Scientist: How does a nanobody grip a site where greasy leucines and isoleucines lie among polar and acidic side chains? The target is a mobile element protein from Cyanophyceae.

Target sequence: MLKKNWKTEELIENWTLIPSELELVNQKREANKIGFVVFLKYFQLMAHFPDYPSEIPEQVIAYISNQLNISPKTYFDYNWQGRSAKAYRVEIRILFNFKIATLEDCSTISDWLIAEIIQGRAKI

Starting nanobody: QVQLVESGGGLVQAGGSLRLSCTASGRTFSIYIMAWFRQAPGKEREFLATVFWATGGTYYMDSVKGRFTISRDKGKNTVYLQMDSLKPEDTAVYYCTARVFGGKNRFYWGQGTQVTVSS

This is the structural model for those sequences.
Amino acid sequence: MLKKNWKTEELIENWTLIPSELELVNQKREANKIGFVVFLKYFQLMAHFPDYPSEIPEQVIAYISNQLNISPKTYFDYNWQGRSAKAYRVEIRILFNFKIATLEDCSTISDWLIAEIIQGRAKI
Amino acid sequence: QVQLVESGGGLVQAGGSLRLSCTASGRTFSIYIMAWFRQAPGKEREFLATVFWATGGTYYMDSVKGRFTISRDKGKNTVYLQMDSLKPEDTAVYYCTARVFGGKNRFYWGQGTQVTVSS
């Protein structure tokens, strides 16, 4: 489902944290940060969470790890079935519902289209 | 809105170095990435390097990794591109870009600065 090869412009567009997202990531333990970013950005793209860690191309993991200045090894060690992973999925669904309700964040054409695509998604 | 002004381009001999600068003004608090692109005559614009504004993390195109270094000074709202071991094929117009959040325009571009590398 997620494409395997990303152009650099697509990595920048889809896998970069804005300041408010980075604040959330900074609250997480280093061991969990890349996993959380994967859940957050994947959900923004696909409107559901990935099923397996291997679904995410190594190219994307490298981009995220460089962005955060942390080892990509932390992603490969991350427990997707643990309490933090479950809590993060809940947190991300809540954040997404808030963002949809805030019209200011939908002021661009692309933001508007994303909101229309995701309007029937899972709720918490 | 954000305005970007590049400087530091010019003529240099192969093997030489240049440092490009790009200063942002306006709604700079909304910037989360600054990056460098270049465009050689008759070619498509290509990505070179980006800096993530808050963390200082960097990402490079493989062809320039090790020769080019992107950096930023948050206090001056300025991004730099240090270009070492320059080759004639690095001859291009170099563009600074910024990505912002919270508006209709997500991308801003500078006017470009010419870099010419003679053999």
């Amino acid at each position: 489902m997620l494409k395997k090869n990303w152009k650099t412009e697509e990595l920048i567009e889809n896998w970069t944290l804005i300041p408010s997202e980075l604040e959330l990531v900074n609250q997480k333990r280093e061991a969990n940060k890349i996993g959380f970013v994967v859940f957050l950005k994947y959900f923004q793209l696909m409107a559901h969470f990935p099923d397996y860690p291997s679904e995410i191309p190594e190219q994307v993991i490298a981009y995220i790890s460089n962005q955060l200045n942390i080892s990509p090894k932390t992603y490969f060690d991350y427990n997707w079935q643990g309490r933090s992973a479950k809590a993060y999925r809940v947190e991300i669904r809540i954040l997404f519902n808030f963002k949809i309700a805030t019209l200011e964040d939908c002021s661009t054409i692309s933001d508007w289209l994303i909101a229309e695509i995701i309007q029937g998604r899972a709720k918490i | 809105q954000v305005q970007l002004v590049e400087s530091g381009g010019g003529l240099v001999q192969a093997g030489g170095s240049l440092r490009l600068s790009c200063t942002a003004s306006g709604r700079t608090f909304s910037i989360y990435i600054m990056a460098w692109f270049r465009q050689a005559p008759g070619k498509e614009r290509e990505f070179l390097a980006t800096v993530f504004w808050a963390t200082g993390g960097t990402y490079y195109m493989d062809s320039v990794k090790g020769r080019f270094t992107i950096s930023r000074d948050k206090g001056k709202n300025t991004v730099y591109l240090q270009m070492d071991s320059l080759k004639p094929e690095d001859t291009a117009v170099y563009y600074c870009t910024a990505r912002v959040f919270g508006g209709k325009n997500r991308f801003y571009w500078g006017q470009g600065t010419q870099v010419t590398v003679s053999s």

Colleague: It has to cover the nonpolar patches without stranding polar groups. All structures and binding effects here are computed predictions, not experimental findings. Numbering runs sequentially along each chain, without an antibody scheme.

At the start, binder Tyr32, Ile33 and Phe101 meet the target loop around Thr16 and Ile18. Binder Phe52, Thr55 and Tyr59 reach the helix carrying target Tyr63 and Gln67. Binder Phe47 rests on target Thr8 and Ile12, while binder Arg99 touches Ile12 and pairs with Glu13.

Scientist: We begin with S30G in CDR1, where the serine has no stable contact with the target. What happens?

Colleague: Predicted affinity rises, and Gly30 enters the baseline. The pose shifts, but glycine makes no stable contact either. Extra backbone freedom may help the loop settle.

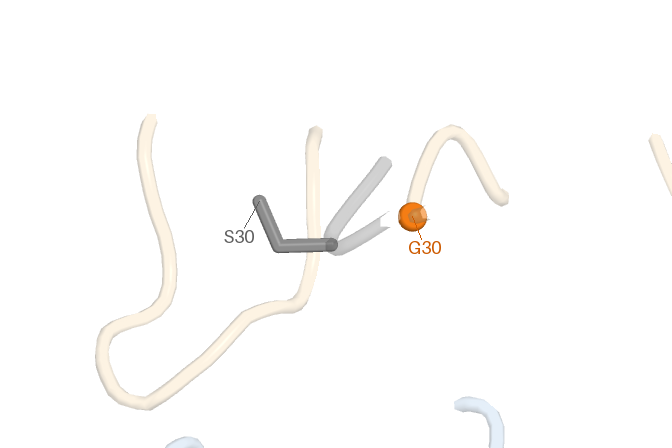
S30G has no target residue close enough to draw; close-ups show old side chains in gray, new ones in orange and target residues in blue. These views use one predicted model apiece and draw its polar contacts as dashes; the description keeps to bonds found in a majority of the models.

Scientist: What about V100A with F101L in CDR3? Val100 has no lasting contact, and Phe101 lies against target Ile18 and Pro19.

Colleague: Predicted affinity is about the same, so the baseline stays. Leu101 covers the same patch, suggesting that an aromatic ring is optional there. In a shifted pose, binder Phe37 gains target Glu9, and binder Phe107 replaces Arg99 against Ile12.

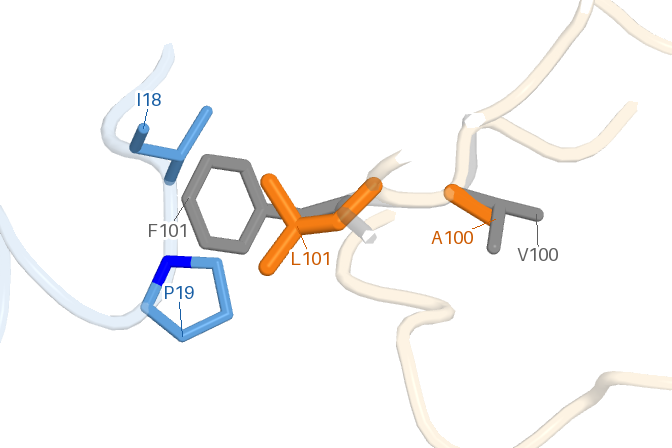
F101L and V100A beside target Ile18 and Pro19, with the old binder overlaid on the new pose.

Scientist: And G103T, at a CDR3 glycine with no regular partner on the target?

Colleague: Predicted binding hardly changes, and we keep Gly103. Threonine finds no partner either; the pose moves, and binder Arg99 leaves target Ile12.

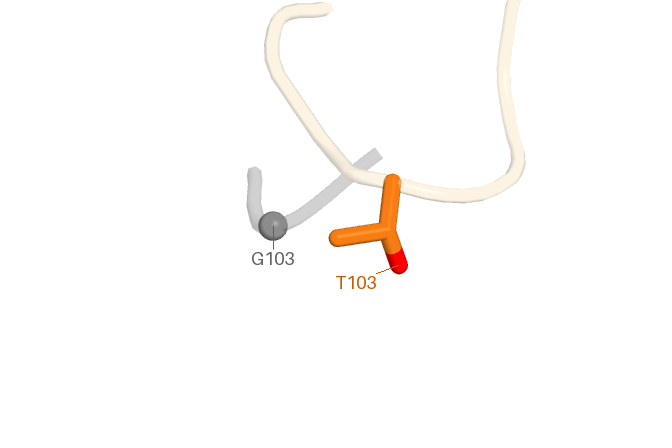
G103T, with the old binder overlaid on the new pose and no target residue near enough to draw.

Scientist: Y32N changes the CDR1 ring that lies on target Thr16, Ile18 and Pro19. How does it fare?

Colleague: It is a poorer predicted binder and is dropped. No reliable pose emerges, but a small polar amide probably cannot cover that largely nonpolar loop as the ring does.

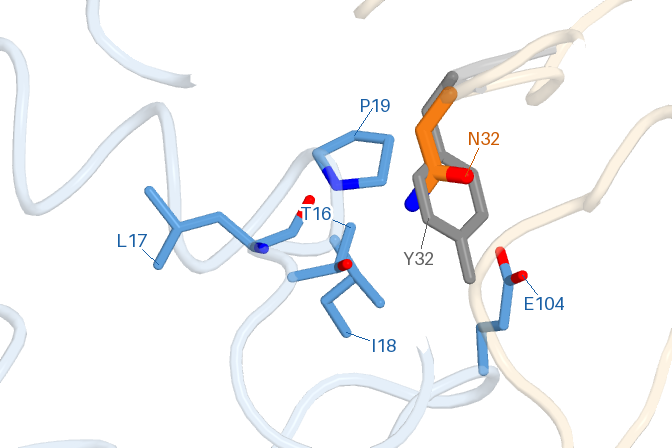
Y32N overlaid on the earlier pose, near target Thr16, Leu17, Ile18 and Pro19.

Scientist: In CDR2, Tyr59 touches target Leu11, Tyr63 and Asn66. What does Y59L do?

Colleague: Predicted affinity falls sharply, so tyrosine stays. The variant's placement is uncertain. Leucine is hydrophobic too, so the tyrosine's reach, flat face or hydroxyl may be what matters.

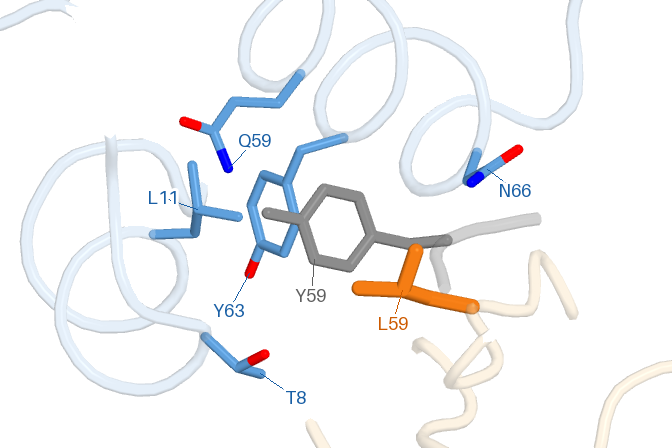
Y59L with target Thr8, Leu11, Tyr63 and Asn66.

Scientist: Next is N105S, at a CDR3 asparagine without a steady contact.

Colleague: The change is computed to be roughly neutral and is not kept. Serine likewise stays clear of the target.

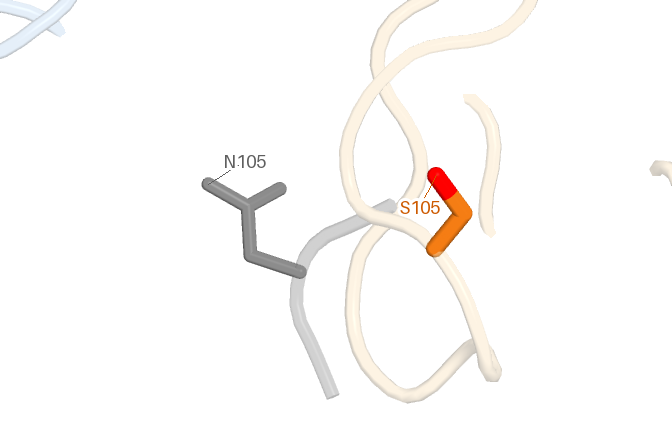
N105S, with the old binder overlaid on the new pose and no target residue in drawing range.

Scientist: Suppose we combine F52W and N105R. Phe52 in CDR2 sits against target Thr16, Tyr63, Asn66 and Gln67, while Asn105 has no firm contact.

Colleague: Together they are predicted to diminish binding greatly, and both are discarded. There is no trustworthy pose. Tryptophan may be too bulky between the target's loop and helix, but the arginine could also be responsible.

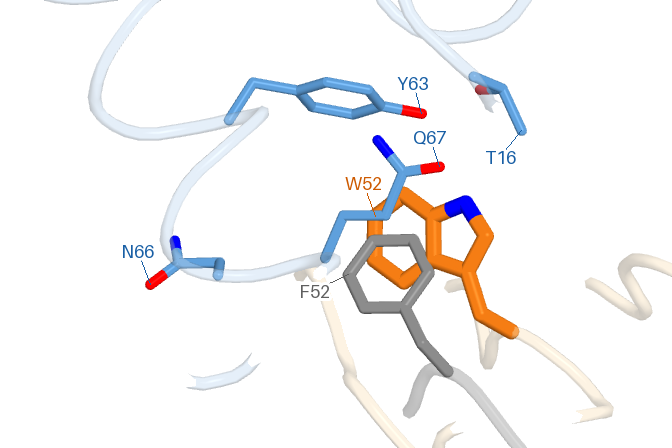
F52W with target Thr16, Tyr63, Asn66 and Gln67.

Scientist: What if N105R, at that same free position, comes with G57L? Gly57 in CDR2 only grazes target Asn66 and Asn69.

Colleague: Predicted affinity is much lower, with no dependable pose, and the baseline stands. Leucine might crowd the end of the target helix or strain the binder's turn. Since Arg105 is present again, the blame cannot be assigned.

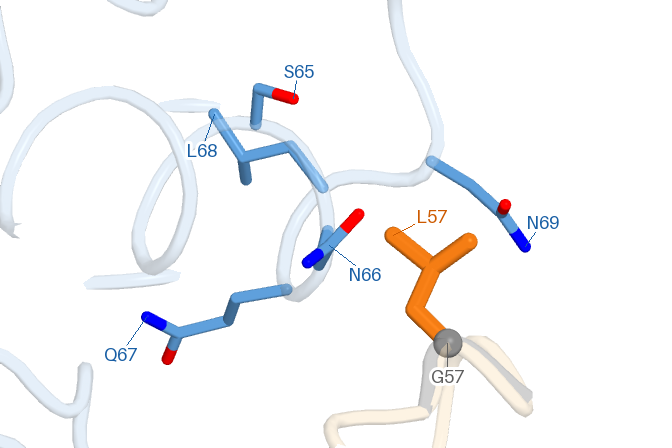
G57L overlaid on the earlier pose, near target Asn66, Gln67, Leu68 and Asn69.

Scientist: G102D puts a charge into CDR3, where the glycine has no persistent contact. What follows?

Colleague: This is a better predicted binder, and Asp102 joins Gly30 in the baseline. The aspartate has no persistent contact either, and binder Arg99 loses its contact with target Ile12. The contacts do not explain the gain.

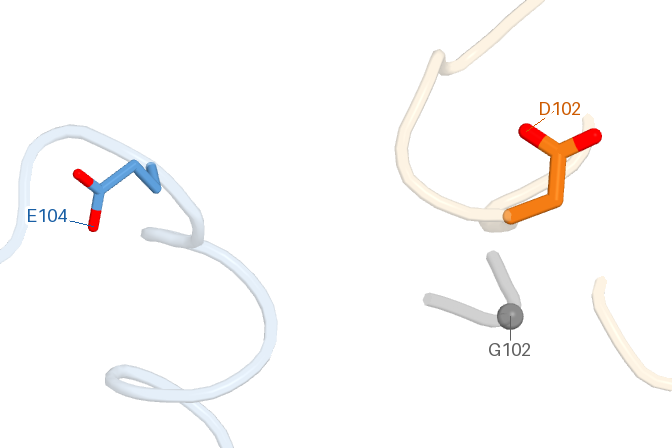
G102D with target Glu104.

Scientist: How about T58V? That CDR2 threonine just brushes target Asn66.

Colleague: Predicted affinity holds about level, so Thr58 remains. The similarly shaped valine brushes Asn66 too, which suggests that the hydroxyl contributes little.

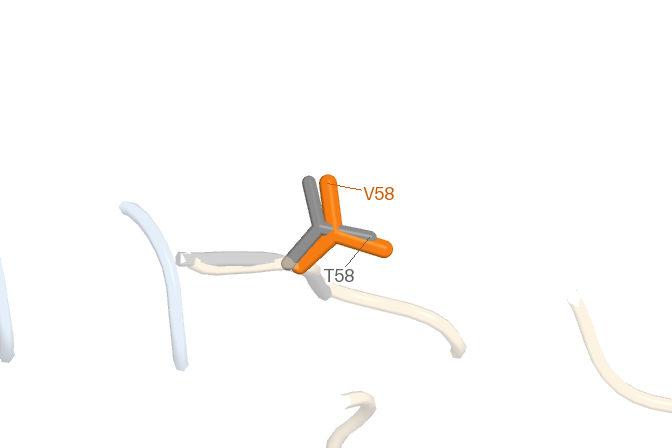
T58V, with no target residue close enough to draw.

Scientist: And N105T, now that Asn105 lightly touches target Ile18?

Colleague: It makes little difference to predicted binding and is set aside. Threonine keeps that faint contact. This peripheral position seems to accept small polar residues interchangeably.

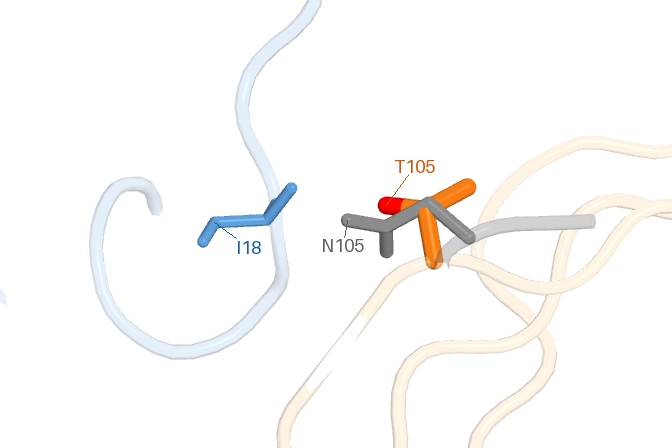
N105T beside target Ile18.

Scientist: F52A removes the ring that currently meets target Tyr63, Asn66 and Gln67. What is the result?

Colleague: The change is computed to be strongly unfavorable, so Phe52 stays. No convincing pose is found. Alanine presumably leaves a gap against the helix. With the tryptophan variant in mind, phenylalanine looks well sized, though only this step tests the position alone.

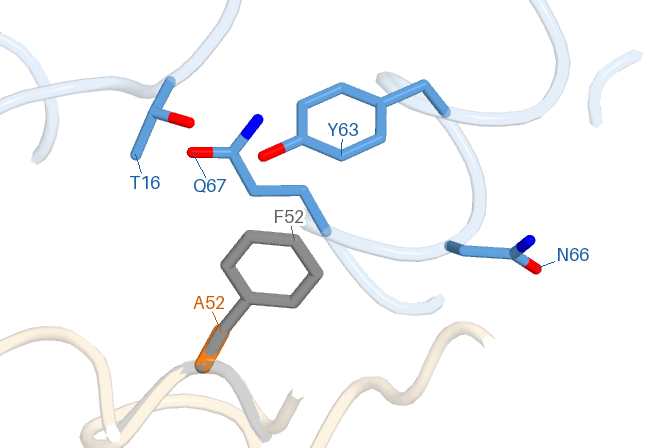
F52A overlaid on the earlier pose, with target Thr16, Tyr63, Asn66 and Gln67.

Scientist: Consider Y32V with Y59M. Tyr32 covers target Thr16, Ile18 and Pro19, and Tyr59 now covers Thr8, Leu11 and Tyr63.

Colleague: Predicted affinity drops steeply, and neither is kept. Val32 misses Ile18, and Met59 retains only Tyr63. Binder Phe47 loses target Ile12, while binder Ile33 gains it and Phe37 gains Glu9. Binder Arg99 trades its Glu13 salt bridge for a hydrogen bond to that residue's backbone. Reduced coverage is a plausible cause, but the two changes cannot be separated.

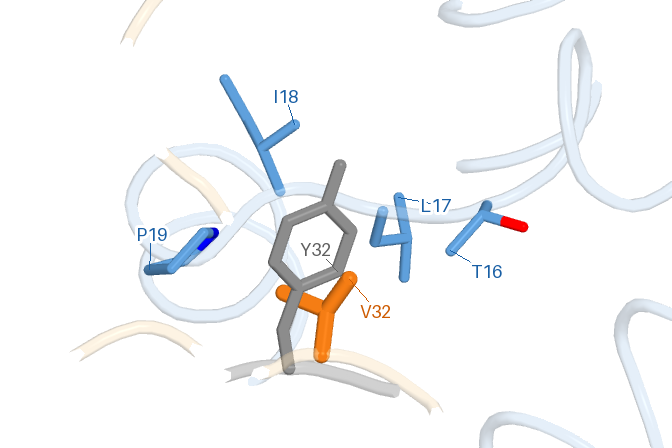
Y32V with target Thr16, Leu17, Ile18 and Pro19.

Scientist: What about G56A with Y59R? Gly56 in CDR2 skims target Asn69, and Tyr59 has those same partners.

Colleague: The pair is a far poorer predicted binder, lacks a credible pose and is dropped. A flexible, charged arginine probably substitutes badly for the ring, although Ala56 may contribute.

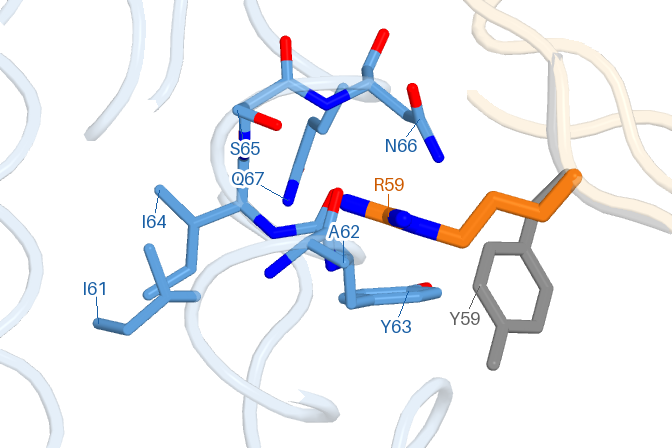
Y59R overlaid on the earlier pose, near target Ala62, Tyr63, Asn66 and Gln67.

Scientist: Arg99 in CDR3 forms a salt bridge with target Glu13. What does R99L do?

Colleague: Predicted affinity is far lower, so arginine stays. The pose is unresolved. Leucine cannot pair with the glutamate, and a long, positive side chain likely suits this acidic edge better.

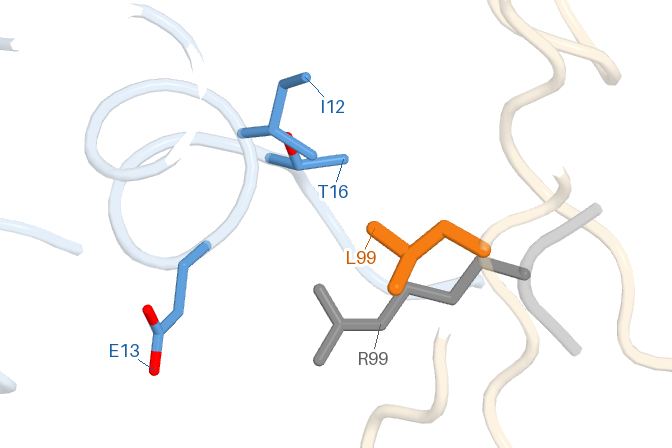
R99L with target Ile12, Glu13 and Thr16.

Scientist: Now take G57T with T58V. Both original residues lightly touch target Asn66, and Gly57 also grazes Asn69.

Colleague: They are predicted to diminish binding severely and are left out. No pose is well supported. T58V alone is about neutral, which points to Thr57. As with leucine there, a side chain may crowd the target or distort the turn.

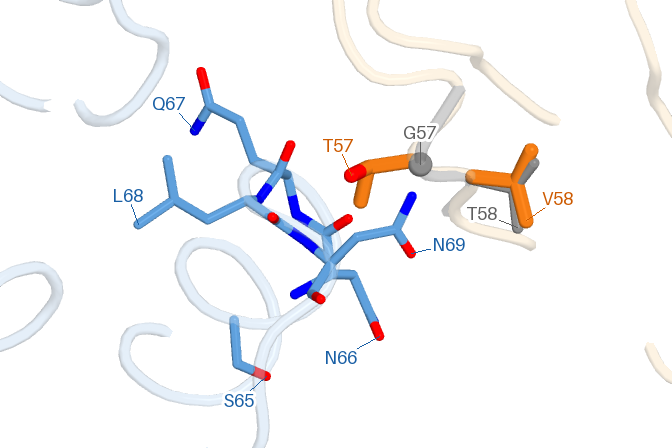
G57T and T58V overlaid on the earlier pose, near target Asn66, Gln67 and Asn69.

Scientist: And I33S with Y59R? Ile33 in CDR1 rests on target Thr16, and Tyr59 on Thr8, Leu11 and Tyr63.

Colleague: This is computed to be very unfavorable, with no reliable pose, and the baseline holds. Every variant lacking Tyr59 fares badly, so the step says little about Ser33 itself.

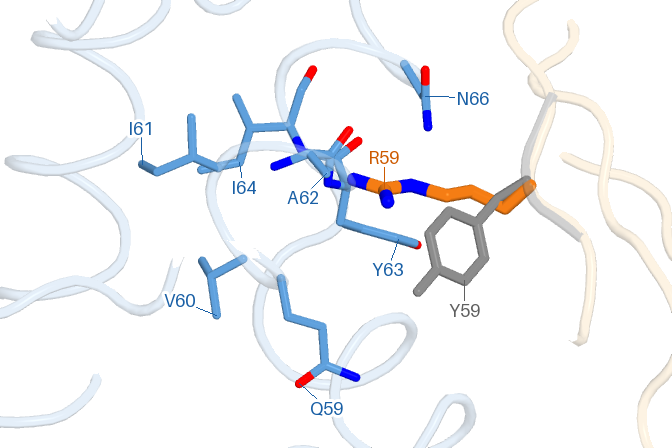
Y59R overlaid on the earlier pose, near target Ala62, Tyr63 and Asn66.

Scientist: What of I33A with F107T? Ile33 touches target Thr16, and Phe107 in CDR3 only skims Ile12.

Colleague: The pair is predicted to boost binding, and both are kept. Neither new residue contacts the target steadily. However, binder Thr55 gains target Leu68, binder Met61 gains Thr8, and Arg99 regains Ile12. Less bulk may let the surfaces settle together, though neither change can be credited alone.

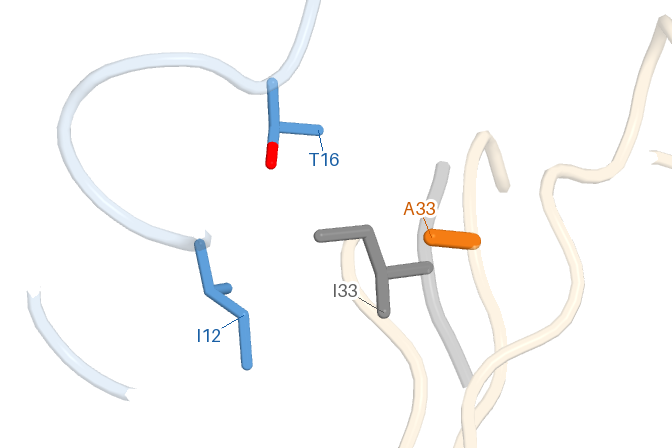
I33A with target Ile12 and Thr16.

Scientist: Which design is best overall?

Colleague: The one carrying S30G, I33A, G102D and F107T. Its predicted affinity is far higher than at the start, and its modelled interface is confident.

Final nanobody: QVQLVESGGGLVQAGGSLRLSCTASGRTFGIYAMAWFRQAPGKEREFLATVFWATGGTYYMDSVKGRFTISRDKGKNTVYLQMDSLKPEDTAVYYCTARVFDGKNRTYWGQGTQVTVSS

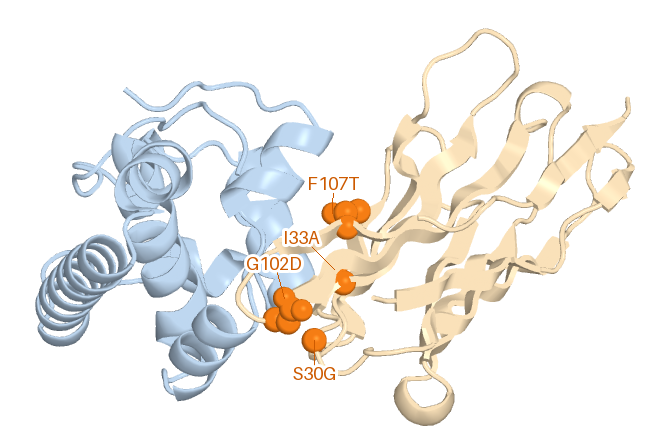
The final complex, with the target in pale blue, the binder in pale orange and side chains that differ from the start as orange spheres.

Scientist: So what does this target want from a binder?

Colleague: The predictions favor keeping the binder's main aromatics: Tyr32 over the target loop from Thr16 to Pro19, Phe52 against Thr16, Tyr63 and Gln67, and Tyr59 against Tyr63. They also favor Arg99, although in the final model it lies on target Ile12 without the Glu13 salt bridge. Binder position 101 appears to accept either phenylalanine or leucine over target Ile18 and Pro19.

Binder Phe47 and Met61 cover target Thr8, with Phe47 also on Ile12. Binder Thr55 meets target Leu22 and Leu68 and hydrogen-bonds to the Gln67 backbone. No step changes these supporting residues.

The predicted gains come from positions that end up without steady contacts: Gly30, Asp102, and the smaller pair Ala33 and Thr107. The predictions argue against replacing the main rings with nonaromatic side chains, putting leucine at 99, or adding bulk at Gly57.